Designing a minibinder against the thylakoid lumenal 19 kDa protein

The target was the chloroplastic thylakoid lumenal 19 kDa protein of Arabidopsis thaliana.

Target sequence: EGNQTYKIYYGTAASAANYGGYGGNSDRKTSAEYVYDVPEGWKERLVSKVEKGTNGTDSEFYNPKKKTEKEYLTFLAGFRQLAPRDVILNNLALSDVELQDLIAGADKVVSEERKDETGQVYYLYEIDGVGKHSLITVTCSKNRLYAHFVNAPAPEWNRDHDTLTHLRDSFKTVSSS

Starting binder sequence: MSVEELIKFAEELIKETKDPKLKAQLERNYKPFKKYAAIIEEMPMIKKRFQEYLEEVRRKIRQ

Computed backbone of the complex, before any changes:
């Protein structure tokens, strides 16, 4: 399990509308607004503009051997700053039935704050729910609330704990400077 | 709506709701808003999303 290799996903929160839904036509490294690692062998689920406008999902990758083992990134405009950690988690859950259900059945909901080298603040949440485990990392950057989710059914969490924790730790927003 | 008005709206829905699962969900989501009301007052997007949630809950109660 310590042998897992990763690719870097470079996310642009811009503008699926500008691409017409066909293949990448720009260098993602130079225009990326966020990054996270993807395990080698995982597949991208293409997210439509309608879904992005409905639930905020910008990108998603999943294990093809178990599609409920996955990671995805959401963002919401209009957030200039973070609120307290339990307010932020509840805000994410208000429009997310699966997250509401996970919290309701959870054995443990743990959170912490981390600060990176640039002073960027991240909230980390771990939810050990009924049959499912979720790692969520949240930060506020450039008037957006970003949330990165790593989800797995309990058997996959028990098997892949180190990999999934690596994915959670890999997410960050990119400063343009 | 002010956070005080949203808290009263939530408290009315908690009282009105018969379904134990929905009542517990309402109580869980309302507590941080009550605890941090002054901070949330300065955060219009958080207020908006809570209002939308309460309106959705009200629709579920009345269906």
């Amino acid at each position: 399990e310590g042998n897992q290799t990763y690719k870097i996903y470079y996310g642009t929160a811009a503008s699926a509308a500008n691409y017409g839904g066909y293949g990448g036509n720009s260098d993602r490294k130079t225009s990326a607004e966020y990054v996270y690692d993807v395990p080698e062998g995982w597949k991208e689920r293409l997210v439509s503009k309608v879904e992005k406008g409905t639930n905020g999902t910008d990108s998603e990758f999943y294990n093809p051997k178990k599609k409920t083992e996955k990671e995805y990134l959401t963002f919401l405009a209009g957030f200039r700053q973070l609120a307290p950690r339990d307010v932020i988690l509840n805000n994410l859950a208000l429009s997310d039935v699966e997250l509401q259900d996970l919290i309701a059945g959870a054995d443990k909901v743990v959170s912490e704050e981390r600060k990176d080298e640039t002073g960027q603040v991240y909230y980390l949440y771990e939810i050990d729910g009924v049959g499912k485990h979720s790692l969520i990392t949240v930060t506020c950057s450039k008037n957006r609330l970003y949330a990165h989710f790593v989800n797995a059914p309990a058997p996959e969490w028990n098997r892949d704990h180190d990999t999934l924790t690596h994915l959670r730790d890999s997410f960050k927003t990119v400063s343009s400077s | 709506m002010s956070v005080e008005e949203l808290i009263k709206f939530a408290e009315e829905l908690i009282k009105e709701t018969k379904d134990p699962k929905l009542k517990a969900q309402l109580e869980r989501n309302y507590k941080p808003f009550k605890k941090y009301a002054a901070i949330i007052e300065e955060m219009p997007m958080i207020k908006k999303r809570f209002q939308e949630y309460l309106e959705e809950v009200r629709r579920k109660i009345r269906q």

All structures and outcomes here were predicted by computation, and none was tested by experiment.

1. The first candidate carried the edit N29L in helix 2 of the binder, where N29 had rested against target L94 and hydrogen-bonded to target Q100. Predicted recognition of the target was about the same as in the starting design, which remained the template, the best design so far and the basis for further edits. L29 touched target N90, L94 and Q100, and its backbone bonded to N90. The added packing may have offset the lost hydrogen bond.

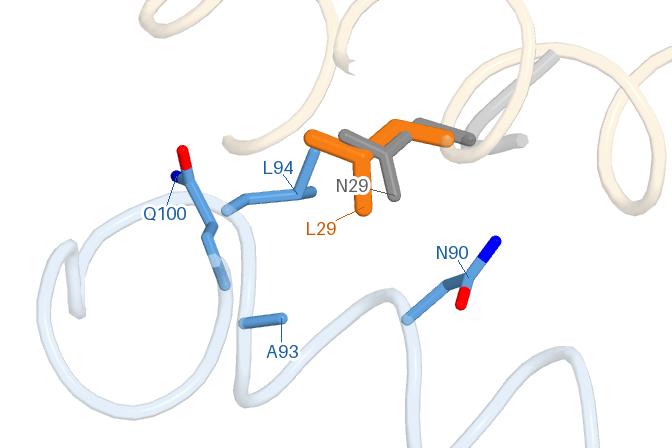
N29L beside target N90, A93, L94 and Q100, with the old side chain in gray, the new one in orange and target residues in blue. Each close-up shows one of several predicted models, with close polar atoms joined by dashes; the text follows the consensus of the predictions, so the two can differ.

2. M43Y changed the binder's loop between helices 2 and 3, where M43 had lain against target Q81 and A83. The modelled bond with the target was about as strong as in the template, and the edit was not kept. Y43 preserved both contacts and hydrogen-bonded to the backbone of target L82, but binder I40 lost touch with target V87. Gains and losses perhaps cancelled.

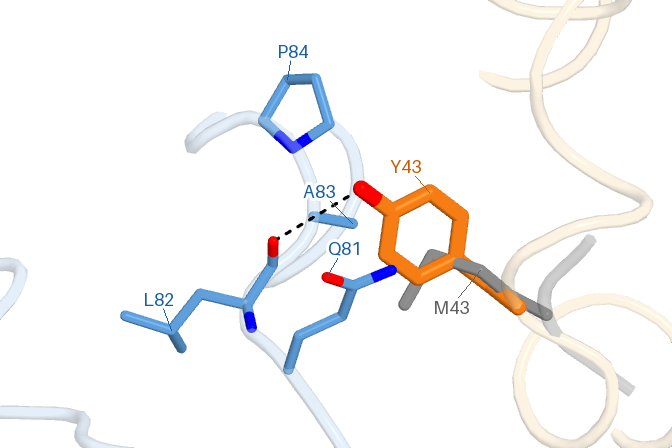
M43Y with target Q81, L82, A83 and P84.

3. N29Y again replaced the asparagine that met target L94 and Q100. The prediction was that it strengthened binding slightly, and this candidate became the template. Y29 gave up the hydrogen bond to target Q100 and spread over N90, A93 and L94, while binder R28 reached target I103. The broad ring may have covered this helical surface a little better than asparagine or leucine.

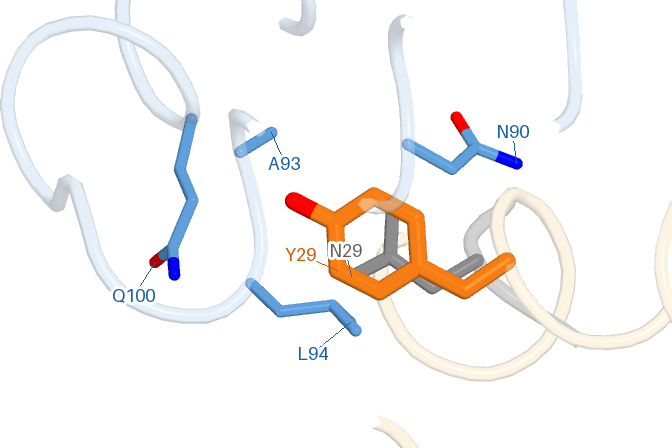
N29Y with target N90, A93, L94 and Q100.

4. Y36V altered a helix 2 residue that had leaned on target P84 and V87. When binding was computed, the result was a loss relative to the template, so Y36 stayed. V36 touched only P84, and binder I40 also parted from V87. Valine was probably too short to cover this nonpolar patch.

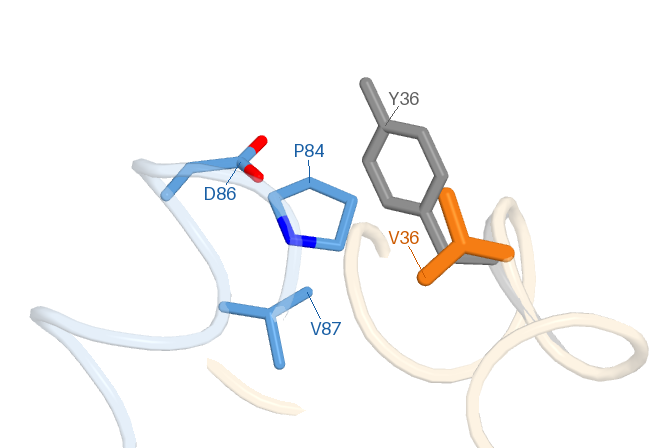
Y36V with target P84, D86 and V87.

5. This candidate combined Q25F in helix 2 with M43Q in the loop. Q25 had touched target Q100, and M43 target Q81 and A83. As modelled, the pair left the binder about equally potent, and neither edit was adopted. F25 extended to target A93 and L94, while binder Y29 lost A93. Q43 exchanged packing for a hydrogen bond to the backbone of target L82. The rings at 25 and 29 may have competed for one surface.

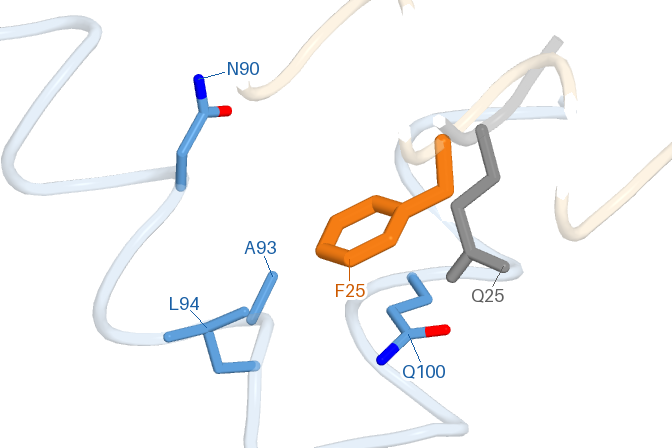
Q25F with target N90, A93, L94 and Q100.

6. I39W in helix 2 came with M45F in helix 3. I39 had sat against target P84, and M45 against target G78 and F79. On this prediction, the edits made binding far weaker, and both were discarded. The binder could not be placed reliably, so no new contacts could be read. One or both rings may have been too bulky for their sites.

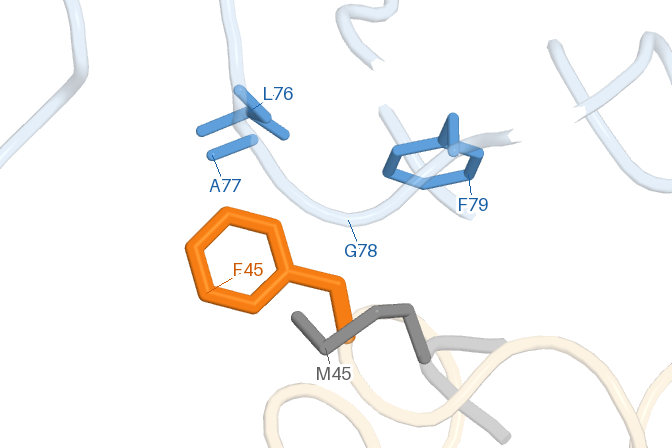
M45F with target L76, A77, G78 and F79.

7. Q25F was next paired with Y29S. Q25 had contacted target Q100, and Y29 had covered target N90, A93 and L94. In this variant, predicted recognition of the target was better, and both edits entered the template. F25 lay across target A93, L94 and Q100, S29 made a backbone hydrogen bond to N90, and binder I46 and R49 settled against target N91. Comparison with candidate 5 suggested that a small residue at 29 let F25 use this patch more fully, although neither edit was tested alone.

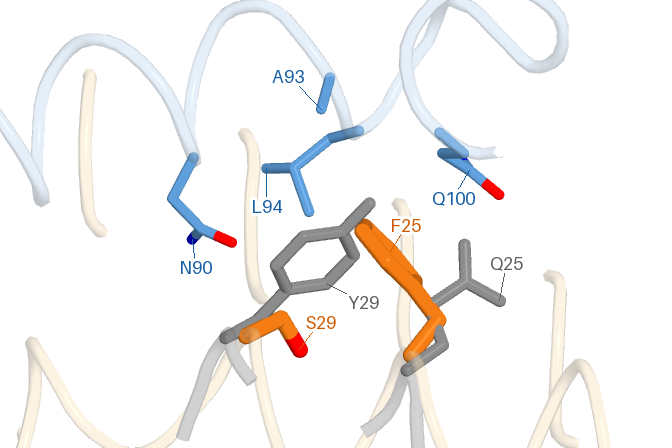
Q25F and Y29S with target N90, A93, L94 and Q100.

8. M43Q, now on its own, replaced the methionine beside target Q81 and A83. The computed association was about as strong as in the template, which kept M43. Q43 touched target Q81 and bonded to the backbone of L82, but left A83. As with tyrosine here, an extra hydrogen bond brought no evident benefit, possibly because it merely replaced one to water.

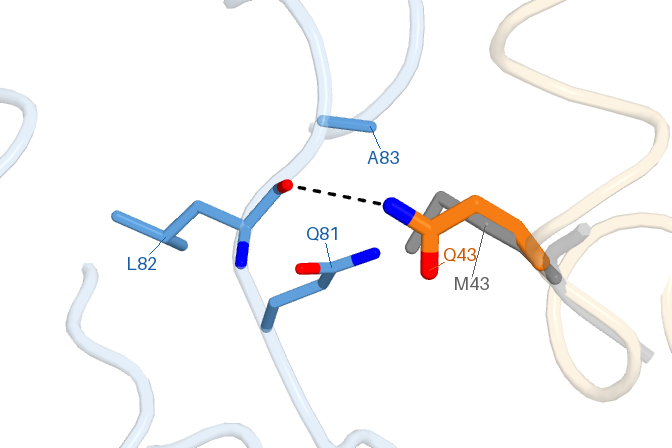
M43Q with target Q81, L82 and A83.

9. F25W and F50W changed two binder residues that shared target L94, one from helix 2 and one from helix 3. F25 had also touched target A93 and Q100. The expectation from modelling was that the pair weakened binding, and both phenylalanines were retained. W25 held A93 and Q100 but lost L94, which W50 only grazed. The larger rings seemed to fit poorly around this leucine, though their separate effects were unknown.

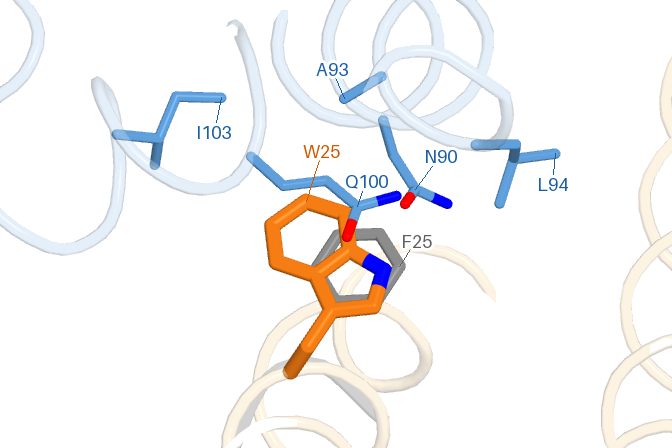
F25W with target N90, A93, L94, Q100 and I103.

10. K21H replaced a helix 2 lysine that had formed a salt bridge with target D101. Predicted binding came out roughly at parity with the template, which stayed unchanged. H21 found no lasting partner on the target. The salt bridge therefore appeared to contribute little, as is common for charge pairs exposed to water.

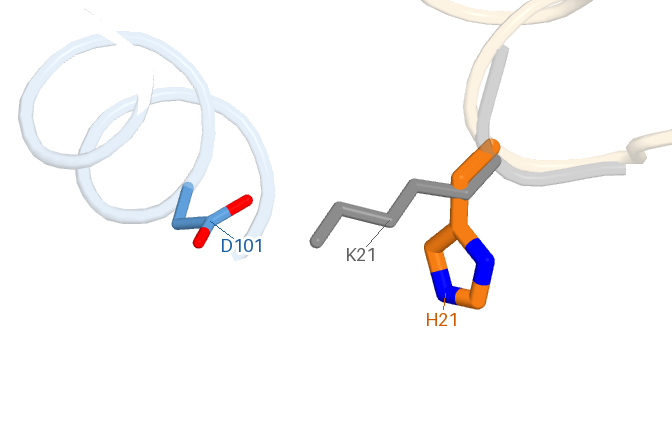
K21H with target D101.

11. P32I changed a helix 2 proline that had touched only target V87 in the template. The edit was predicted to render the binder more potent, and it was carried forward. I32 contacted target D86, V87 and N90. Binder Y36 gained a hydrogen bond to D86, and S29 now bonded to N90 through its side chain. Isoleucine probably filled the site better, and restoring the backbone NH that proline lacks may have steadied the helix.

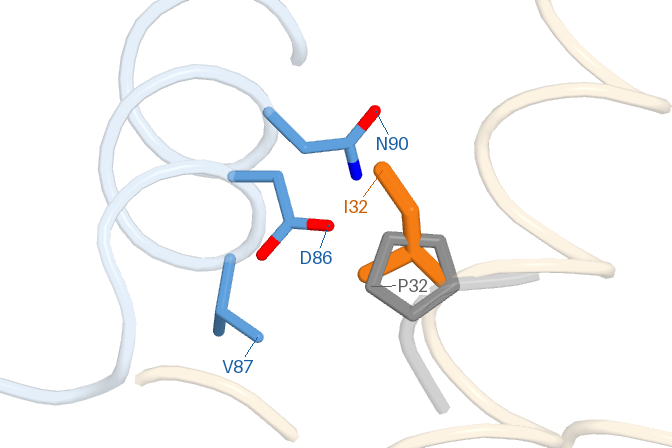
P32I with target D86, V87 and N90.

12. I40Y in helix 2 was combined with M45Y in helix 3. I40 had rested on target V87, and M45 on target G78 and F79. By this prediction, binding became far weaker, and the template stood. No trustworthy arrangement of the complex emerged, so contacts could not explain the loss. Candidate 6 had also put a ring at 45, which made crowding there plausible, but the edits at 39 and 40 could equally have been responsible.

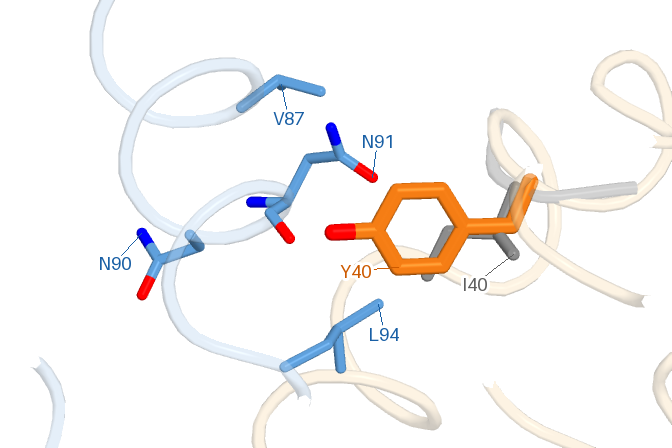
I40Y with target V87, N90, N91 and L94, the old binder being overlaid on the new pose.

13. R28M in helix 2 accompanied M45S. R28 had touched target I103, and M45 target G78 and F79. In this variant, modelled recognition of the target was essentially intact, and neither edit was taken up. M28 shifted to target A104, while S45 stayed against F79 and hydrogen-bonded to the backbone of G78. Position 45 thus seemed to tolerate a small polar residue, at least in this pairing.

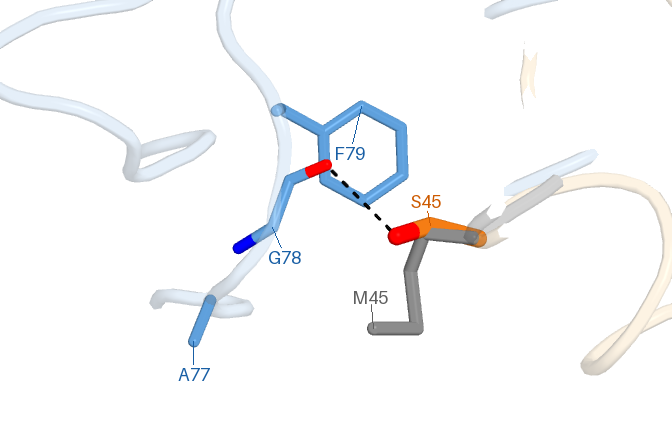
M45S with target A77, G78 and F79.

14. K18T and I32P were made together. K18, in a binder loop, had no persistent target contact, whereas I32 had met target D86, V87 and N90. The predicted bond with the target was slightly weaker than in the template, and both edits were dropped. T18 also lacked a partner, P32 lost target D86, and binder Y36 lost its hydrogen bond to that residue. Given candidate 11, the proline was the likelier cause.

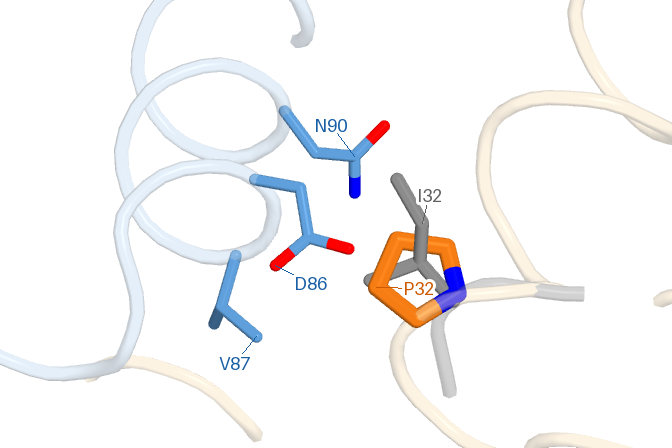
I32P with target D86, V87 and N90.

15. I46Y replaced a helix 3 residue that had lain against target F79 and V87. The prediction was that it left binding about unchanged, so I46 remained. Y46 touched target F79, A83, I88 and N91 and bonded to the backbones of Q81 and A83, but binder F50 came away from target L94. That loss may have cancelled the tyrosine's wider reach.

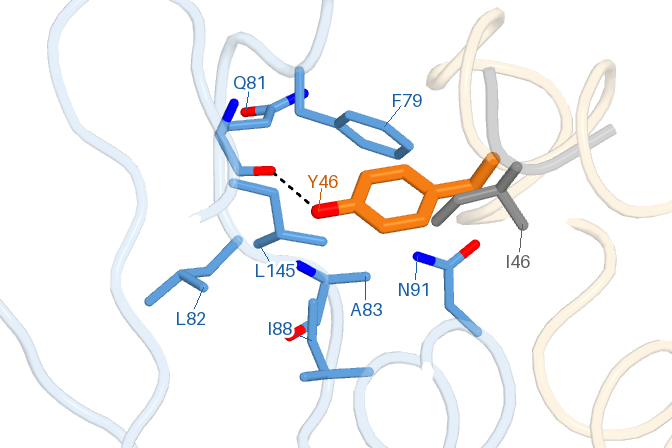
I46Y with target F79, Q81, L82, A83, I88, N91 and L145.

The best design overall was candidate 11, which differed from the start by Q25F, N29S and P32I. It was predicted to bind far better than the starting design, and its interface was modelled with confidence.

Final binder sequence: MSVEELIKFAEELIKETKDPKLKAFLERSYKIFKKYAAIIEEMPMIKKRFQEYLEEVRRKIRQ

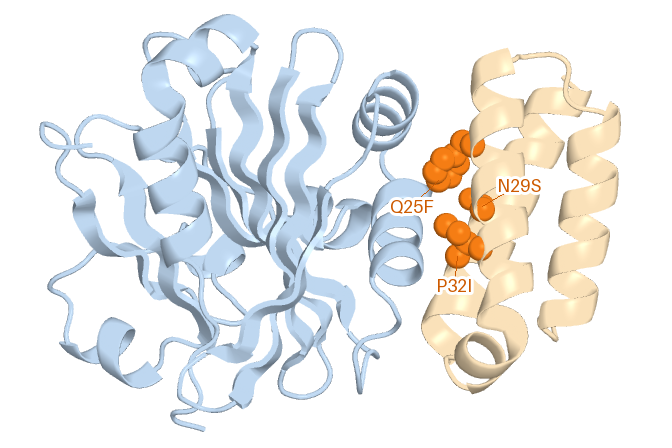
The whole final complex, with the target in pale blue, the binder in pale orange and the side chains that differ from the start as orange spheres.

The predictions favored well-fitted nonpolar cover of two helical patches on the target. Around target A93 and L94, they preferred phenylalanine at binder position 25 together with a small serine at 29, with binder F50 and Y53 also meeting L94. Around target P84, D86 and V87, they preferred isoleucine over proline at binder position 32 and tyrosine over valine at 36, alongside I39 and I40. Binder M45 and I46 covered target F79, and binder R49 hydrogen-bonded to target N91 and S95, although R49 and Y53 were never edited and their importance was untested.

Binder positions 21, 28, 43 and 46 accepted the alternatives tried without predicted gain, even when new hydrogen bonds formed. The predictions argued against paired tryptophans at 25 and 50, and most strongly against an aromatic residue at 45 combined with another at 39 or 40.